A minibinder against an actinomycete ribonuclease H family protein

The starting design was a 73-residue minibinder that laid one strand, the following loop and a helix against a ribonuclease H family protein from Actinomycetes.

Target sequence: MIIVSTDGSCLRNPGGAIGWAWVNHHGPSASGGAGTGTNQIAELRAVLEAILAHPGSEPLLIESDSQYAIKCASEWISGWRRNGWRTSTGGAVRNVEIIKQIDRAINTRPGPVRFRWVRGHVGNYFNEQADT

Starting binder: SNNMSKTRVLVRFLKDDSFEVFVNGRLKESLSSDIIDYSRDASLEEKKKSVLELLEQIGFKKSYPYSFEEEEN

Folding the sequences together gives this model.
């Protein structure tokens, strides 16, 4: 099993610069950013990048301290897929573009992707690494 | 037939900006503040609107009766 911790943040949320990172518990890591976004987009981007960076058939466990990202990717996404990515009034789901990318990344990956919400653990590790 | 099964939704805001969603008196969601991407200066009315938008996104009907309360000090 591959275990990857993810984190994202947005300066002056909403609208400020975003950063995202993932850390594989057995070594590899990556980070990136964009000039504008939201905390939610940053967290979803960290999840997407983590999945794309870990192709293959081995089970992948994604950890995040963002309940939003975890519920989007693991719980709410199936209902959205079934109803055509629309709200109950027919509008588009918030952040739907990146959520669809996550859905595609999960469903094209040979091995299963699982999600775990963790409180503060990923944030603490990431903050300590960023200070160096 | 009768309205005894009518859906009623209560949203309870907690002091840490998390919120709970009750459906007919049963807790259905306990959601952290990151679920709603509030501006720093969001009013209570703006928070209510944002929660309703989220609930609509995850399948709650606009026609349900909604009520709101805040955690007491």
């Amino acid at each position: 099993m591959i275990i990857v911790s993810t984190d994202g943040s947005c300066l002056r949320n909403p609208g400020g610069a975003i950063g995202w990172a993932w850390v594989n518990h057995h070594g590899p890591s990556a980070s990136g950013g964009a000039g504008t976004g939201t905390n939610q987009i940053a967290e979803l981007r960290a999840v997407l990048e983590a999945i794309l960076a870990h192709p293959g058939s081995e089970p992948l466990l994604i950890e995040s301290d963002s309940q939003y990202a975890i519920k989007c990717a693991s719980e709410w996404i199936s209902g959205w897929r079934r109803n055509g990515w629309r709200t109950s009034t027919g509008g588009a789901v918030r952040n739907v573009e990146i959520i669809k990318q996550i859905d595609r990344a999960i469903n094209t990956r040979p091995g299963p992707v699982r999600f775990r919400w963790v409180r503060g653990h990923v944030g603490n590790y990431f903050n300590e690494q960023a200070d160096t | 037939s009768n309205n005894m099964s009518k859906t009623r939704v209560l949203v309870r805001f907690l002091k840490d900006d998390s919120f709970e969603v009750f459906v007919n008196g049963r807790l259905k969601e306990s959601l952290s503040s990151d679920i709603i991407d509030y501006s720093r200066d969001a009013s209570l009315e703006e928070k209510k609107k944002s929660v309703l938008e989220l609930l609509e996104q995850i399948g709650f009907k606009k026609s349900y009766p909604y009520s709101f309360e805040e955690e007491e000090n």

The binding effects and structures described here all came from computation, and none was measured.

The binder's third strand and loop, from Glu29 to Asp37, ran past target Lys71 and Gln67 and reached target Gln40 and Asn13. On the binder's helix, Leu54 and Ile58 rested against target Trp76, while Glu56 and Gln57 met the target loop carrying Thr87, Ser88 and Thr89. Each design below made substitutions in the template, the best binder up to that point, and was compared with it.

1. Ile36Ser with Gln57Met came out behind in the prediction. Loop position 36 stayed at the margin of the interface. Met57 kept the glutamine's contacts and added packing on target Trp80 and Val93, while binder Ser32 stopped packing on target Gln67. The extra hydrophobic contact evidently did not pay for the pair.

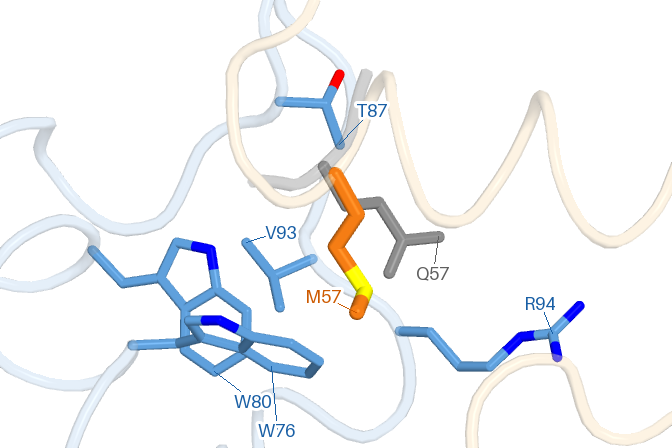
Gln57Met near target Trp80, Thr87, Val93 and Arg94, with the old side chain gray, the new one orange and target residues blue. The close-ups each come from a single predicted structure, whose polar contacts are dashed; the text counts only contacts that most of the models share.

2. Asp34Thr with Asp37His was predicted to weaken binding greatly, and no reliable complex emerged. In the template's loop, Asp34 had hydrogen-bonded to target Ser66 and the backbone of Gln67 and Tyr68, and Asp37 to target Asn13. A carboxylate suits such clustered donors, though either loss could have been responsible.

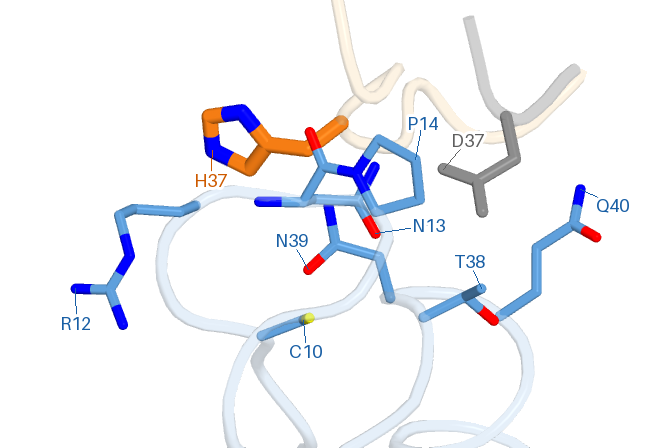
Asp37His, laid onto the template's pose, near target Asn13, Asn39 and Gln40.

3. With Ser32Asn and Gln57Trp, computed binding went down. Asn32 retained the backbone hydrogen bond to target Gln67 but lost the one made by the serine side chain. Trp57 found no partners beyond the glutamine's, so the design gave up a polar contact for no visible return.

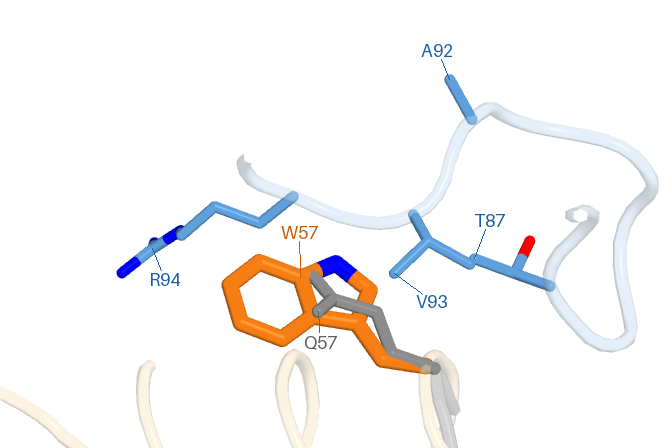
Gln57Trp beside target Thr87, Val93 and Arg94.

4. Predicted binding was weaker for Ile35Arg with Glu56Leu. Ile35 had nestled against target Gln67, Tyr68 and Trp76; the arginine went instead to target Ser9 and Asn39, and binder Ser32 and Asp37 lost hydrogen bonds. Leu56 still bonded to target Ser88 through its backbone but could not replace the glutamate's bond to Thr89. Both side chains seemed mismatched to their original surroundings.

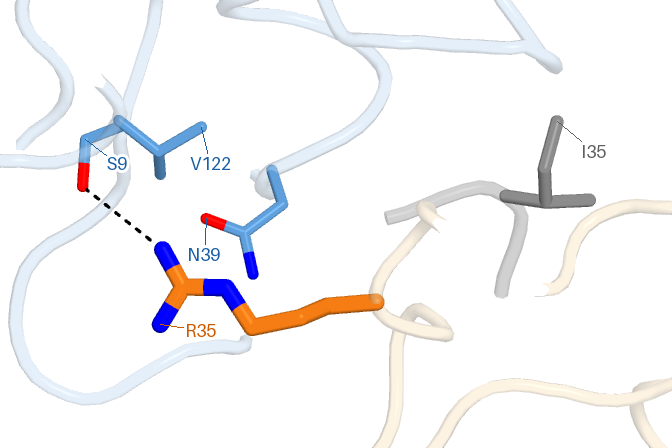
Ile35Arg near target Ser9, Asn39 and Val122, with the old binder laid onto the new pose.

5. Glu29Arg with Leu31Arg came out far behind in the prediction, without a dependable pose. Both strand residues had engaged target Lys71, the glutamate through a salt bridge and the leucine by packing. Two positive charges beside that lysine were plausibly repelled.

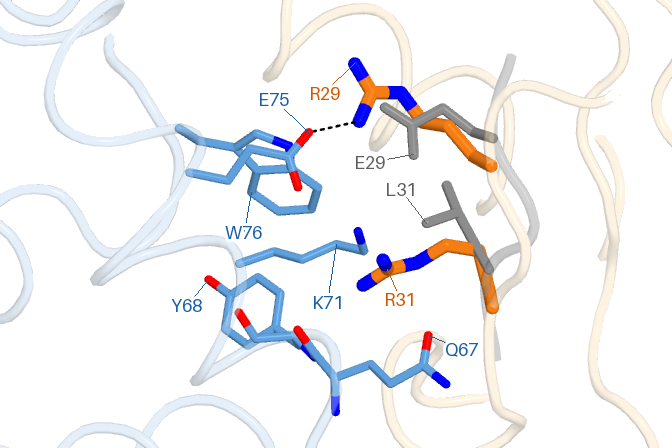
Glu29Arg and Leu31Arg near target Gln67, Lys71, Glu75 and Trp76.

6. Asp37Tyr with Gln57Leu was predicted to be strongly deleterious. The design could not be placed with confidence, so only the old contacts offered clues: the aspartate's bond to target Asn13 and the glutamine's fit against target Thr87 and Arg94.

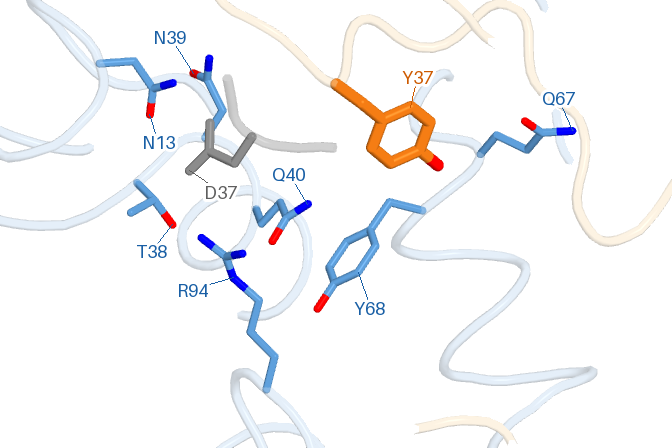
Asp37Tyr, laid onto the template's pose, near target Asn13, Gln40 and Tyr68.

7. Ile58Thr with Phe60His was predicted to be neutral, and the template stayed unchanged. Threonine, branched like isoleucine, still packed on target Trp76. Loop position 60 bonded to target Ser88 through its backbone, which histidine could do equally well.

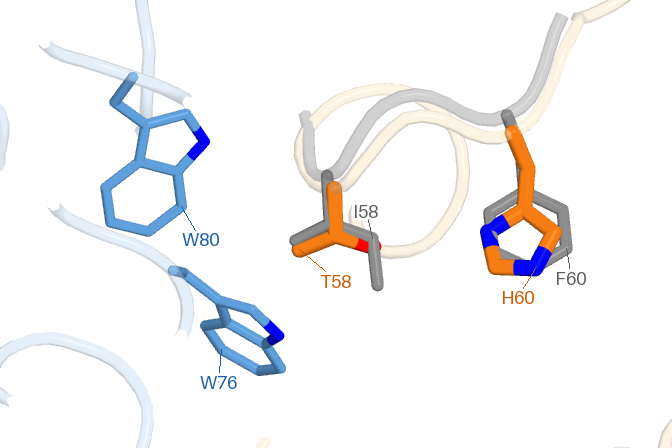
Ile58Thr and Phe60His, with target Trp76 and Trp80.

8. Computed binding went down sharply with Asp37Gly and Ile58Tyr, leaving no credible pose. Glycine removed the side chain that had reached target Asn13, and tyrosine put a large ring where isoleucine had met target Trp76. Either could have unsettled the interface.

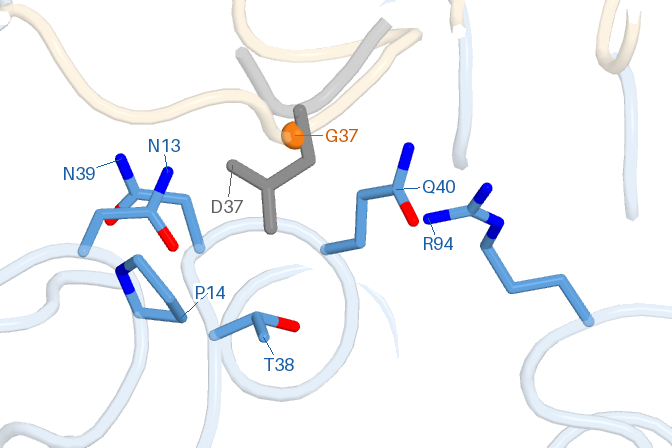
Asp37Gly near target Asn13, Asn39 and Gln40.

9. For Gln57Lys with Lys62Glu, predicted binding was much weaker and the docking uncertain. Gln57 had lain against target Arg94, where a lysine might have been repelled. Lys62 had packed on target Thr89, and the effect of reversing its charge could not be separated out.

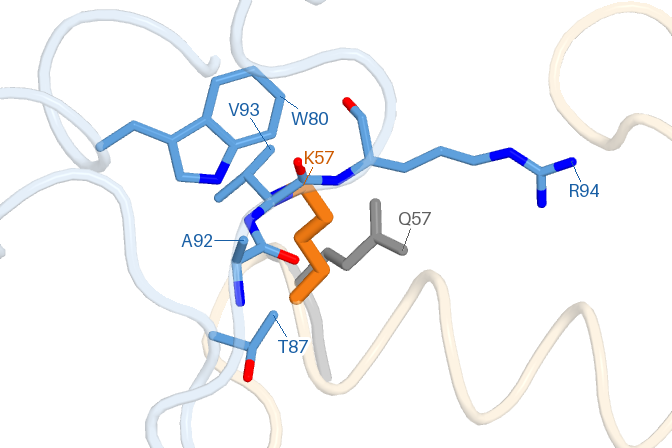
Gln57Lys, laid onto the template's pose, near target Trp80, Thr87 and Arg94.

10. Glu56Asp with Lys62Leu came out ahead in the prediction and became the template. The shorter aspartate hydrogen-bonded to target Thr87 as well as Thr89, and to the backbone of Ser88 and Thr89. Binder Gly59 added a backbone bond to target Ser88, while Leu62 packed on Thr89 as the lysine had. The richer network suggested that a short carboxylate fitted this hydroxyl-lined loop, although the leucine may have contributed.

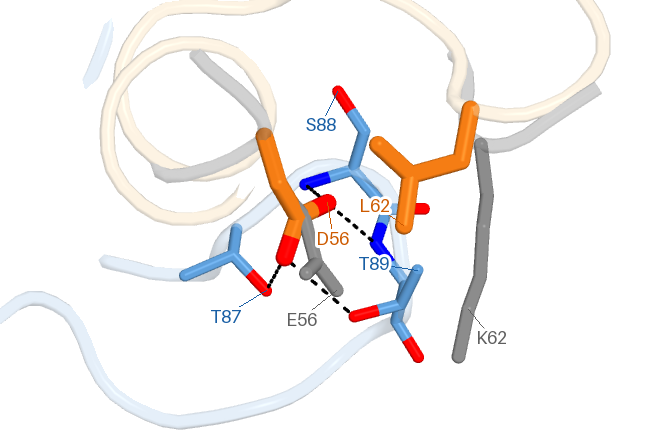
Glu56Asp and Lys62Leu against target Thr87, Ser88 and Thr89.

11. Glu29Pro with Leu31Asn was predicted to weaken binding markedly. Proline traded the salt bridge to target Lys71 for a backbone bond, and Asn31 only grazed that lysine. Binder Ser30 and Ser32 lost their hydrogen bonds to target Gln67, as though the strand had come loose.

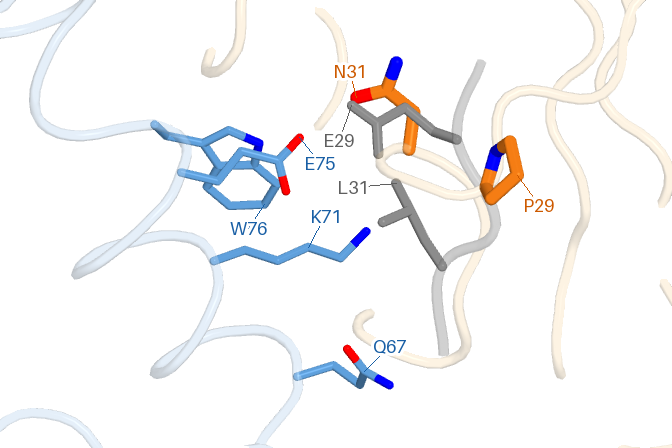
Glu29Pro and Leu31Asn near target Gln67, Lys71 and Glu75.

12. With Glu29Asn and Gln57Tyr, the design fell far behind in the prediction and had no well-defined pose. Asparagine could not form the salt bridge to target Lys71, and tyrosine displaced an amide that, in this template, also bonded to the backbone of target Arg94.

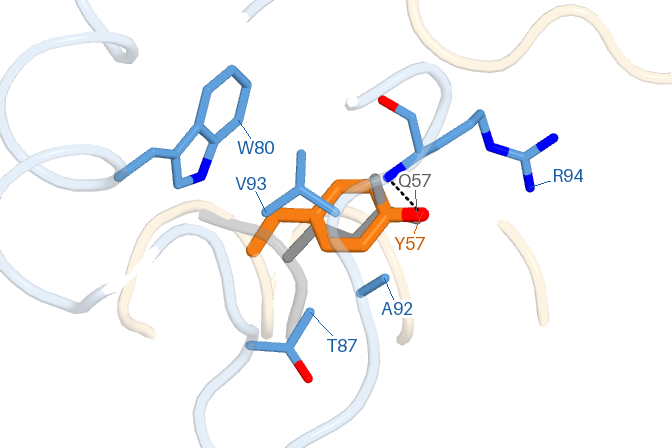
Gln57Tyr near target Trp80, Thr87 and Arg94.

13. Leu31Phe with Ile35Val was predicted to strengthen binding, and both were carried forward. Phe31 reached target Trp76 as well as Lys71, and binder Glu29 now packed on that lysine. Val35 lost touch with target Trp76 but kept its other partners, while the bond from binder Gly59 lapsed. The larger ring and smaller loop residue may have complemented each other.

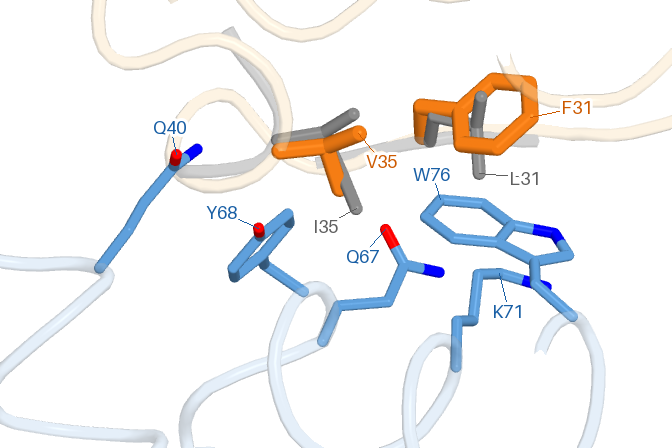
Leu31Phe and Ile35Val near target Gln67, Tyr68, Lys71 and Trp76.

14. Val9Ile with Ile58Phe sent computed binding steeply down. Position 9, on the first strand, had no persistent target contact either way. Phe58 spread across target Tyr68, Trp76 and Trp80, but binder Leu54 came off Trp76, and binder Glu29 and Asp34 each lost a contact. The ring probably crowded its neighbors, though an internal effect of Ile9 remained possible.

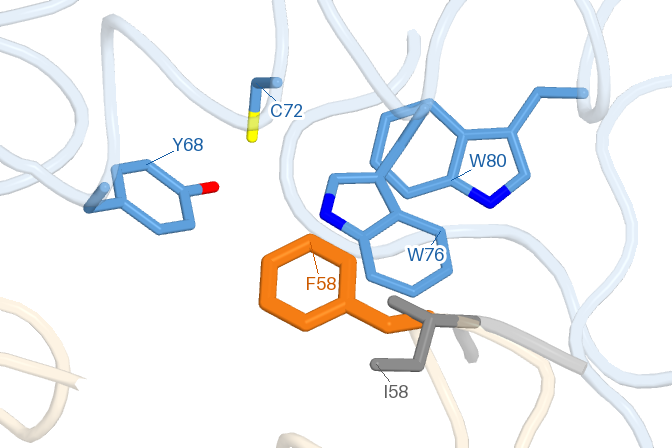
Ile58Phe among target Tyr68, Cys72, Trp76 and Trp80.

15. Phe31Tyr with Ile36Ala was predicted to be beneficial and gave the next template. Tyr31 packed on target Lys71 but no longer on Trp76, and Ala36 merely brushed target Gln40 and Arg94. Binder Gly59 regained its bond to target Ser88, while binder Ser32 lost packing on target Gln67. These small shifts did not clearly explain the gain.

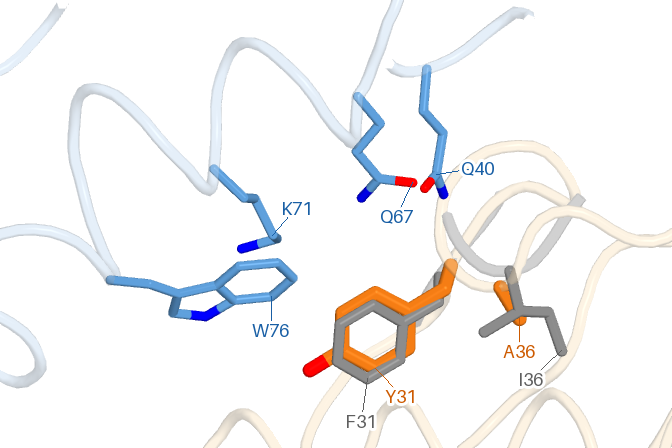
Phe31Tyr and Ile36Ala near target Gln40, Gln67, Lys71 and Trp76.

16. Predicted binding was far weaker with Ile58Trp and Leu62Ile. Trp58 still met target Trp76, but binder Leu54 again lost that contact, and Ile62 no longer held target Thr89. Binder Asp56 gained a bond to target Ser88 as Gly59 lost one. Crowding at position 58 was again plausible, alongside the change at 62.

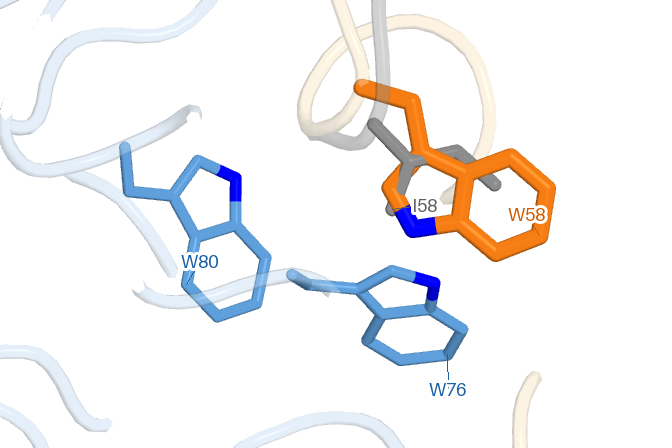
Ile58Trp beside target Trp76 and Trp80.

Design 15 was the best overall, with a confidently modelled interface and much stronger predicted binding than the start. It carried Leu31Tyr, Ile35Val, Ile36Ala, Glu56Asp and Lys62Leu.

Final binder: SNNMSKTRVLVRFLKDDSFEVFVNGRLKESYSSDVADYSRDASLEEKKKSVLELLDQIGFKLSYPYSFEEEEN

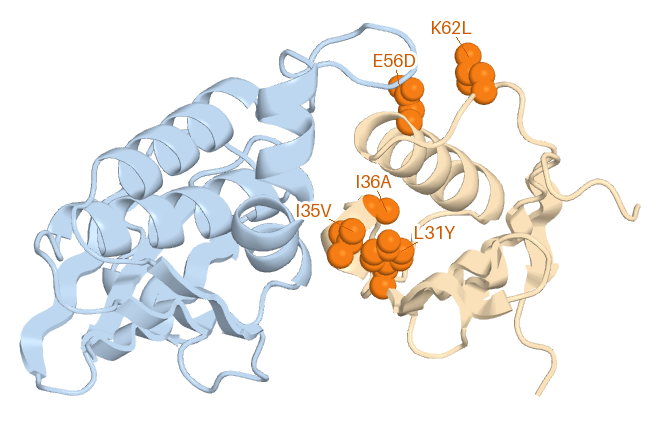
The final complex, with the target pale blue, the binder pale orange and side chains that differ from the start as orange spheres.

Because substitutions came in pairs, the preferences at single positions remained inferences. Along the binder's strand and loop, the predictions favored an acid at 29 and an aromatic ring at 31 against target Lys71, serine at 32 for target Gln67, and a compact hydrophobe at 35 against target Tyr68. They also favored aspartates at 34 and 37, facing target Ser66 and Asn13. On the helix side, they favored Asp56 in the target's Thr87 to Thr89 loop with Leu62 alongside, Gln57 against target Arg94, and a modest, branched residue at 58 sharing target Trp76 with Leu54.

The changes to avoid were positive charge beside target Lys71, arginine at binder position 35, aromatic bulk at 58, and replacement of Glu29, Asp37 or Gln57. Every design containing one of these came out behind in the prediction, even when the new side chain touched more of the target.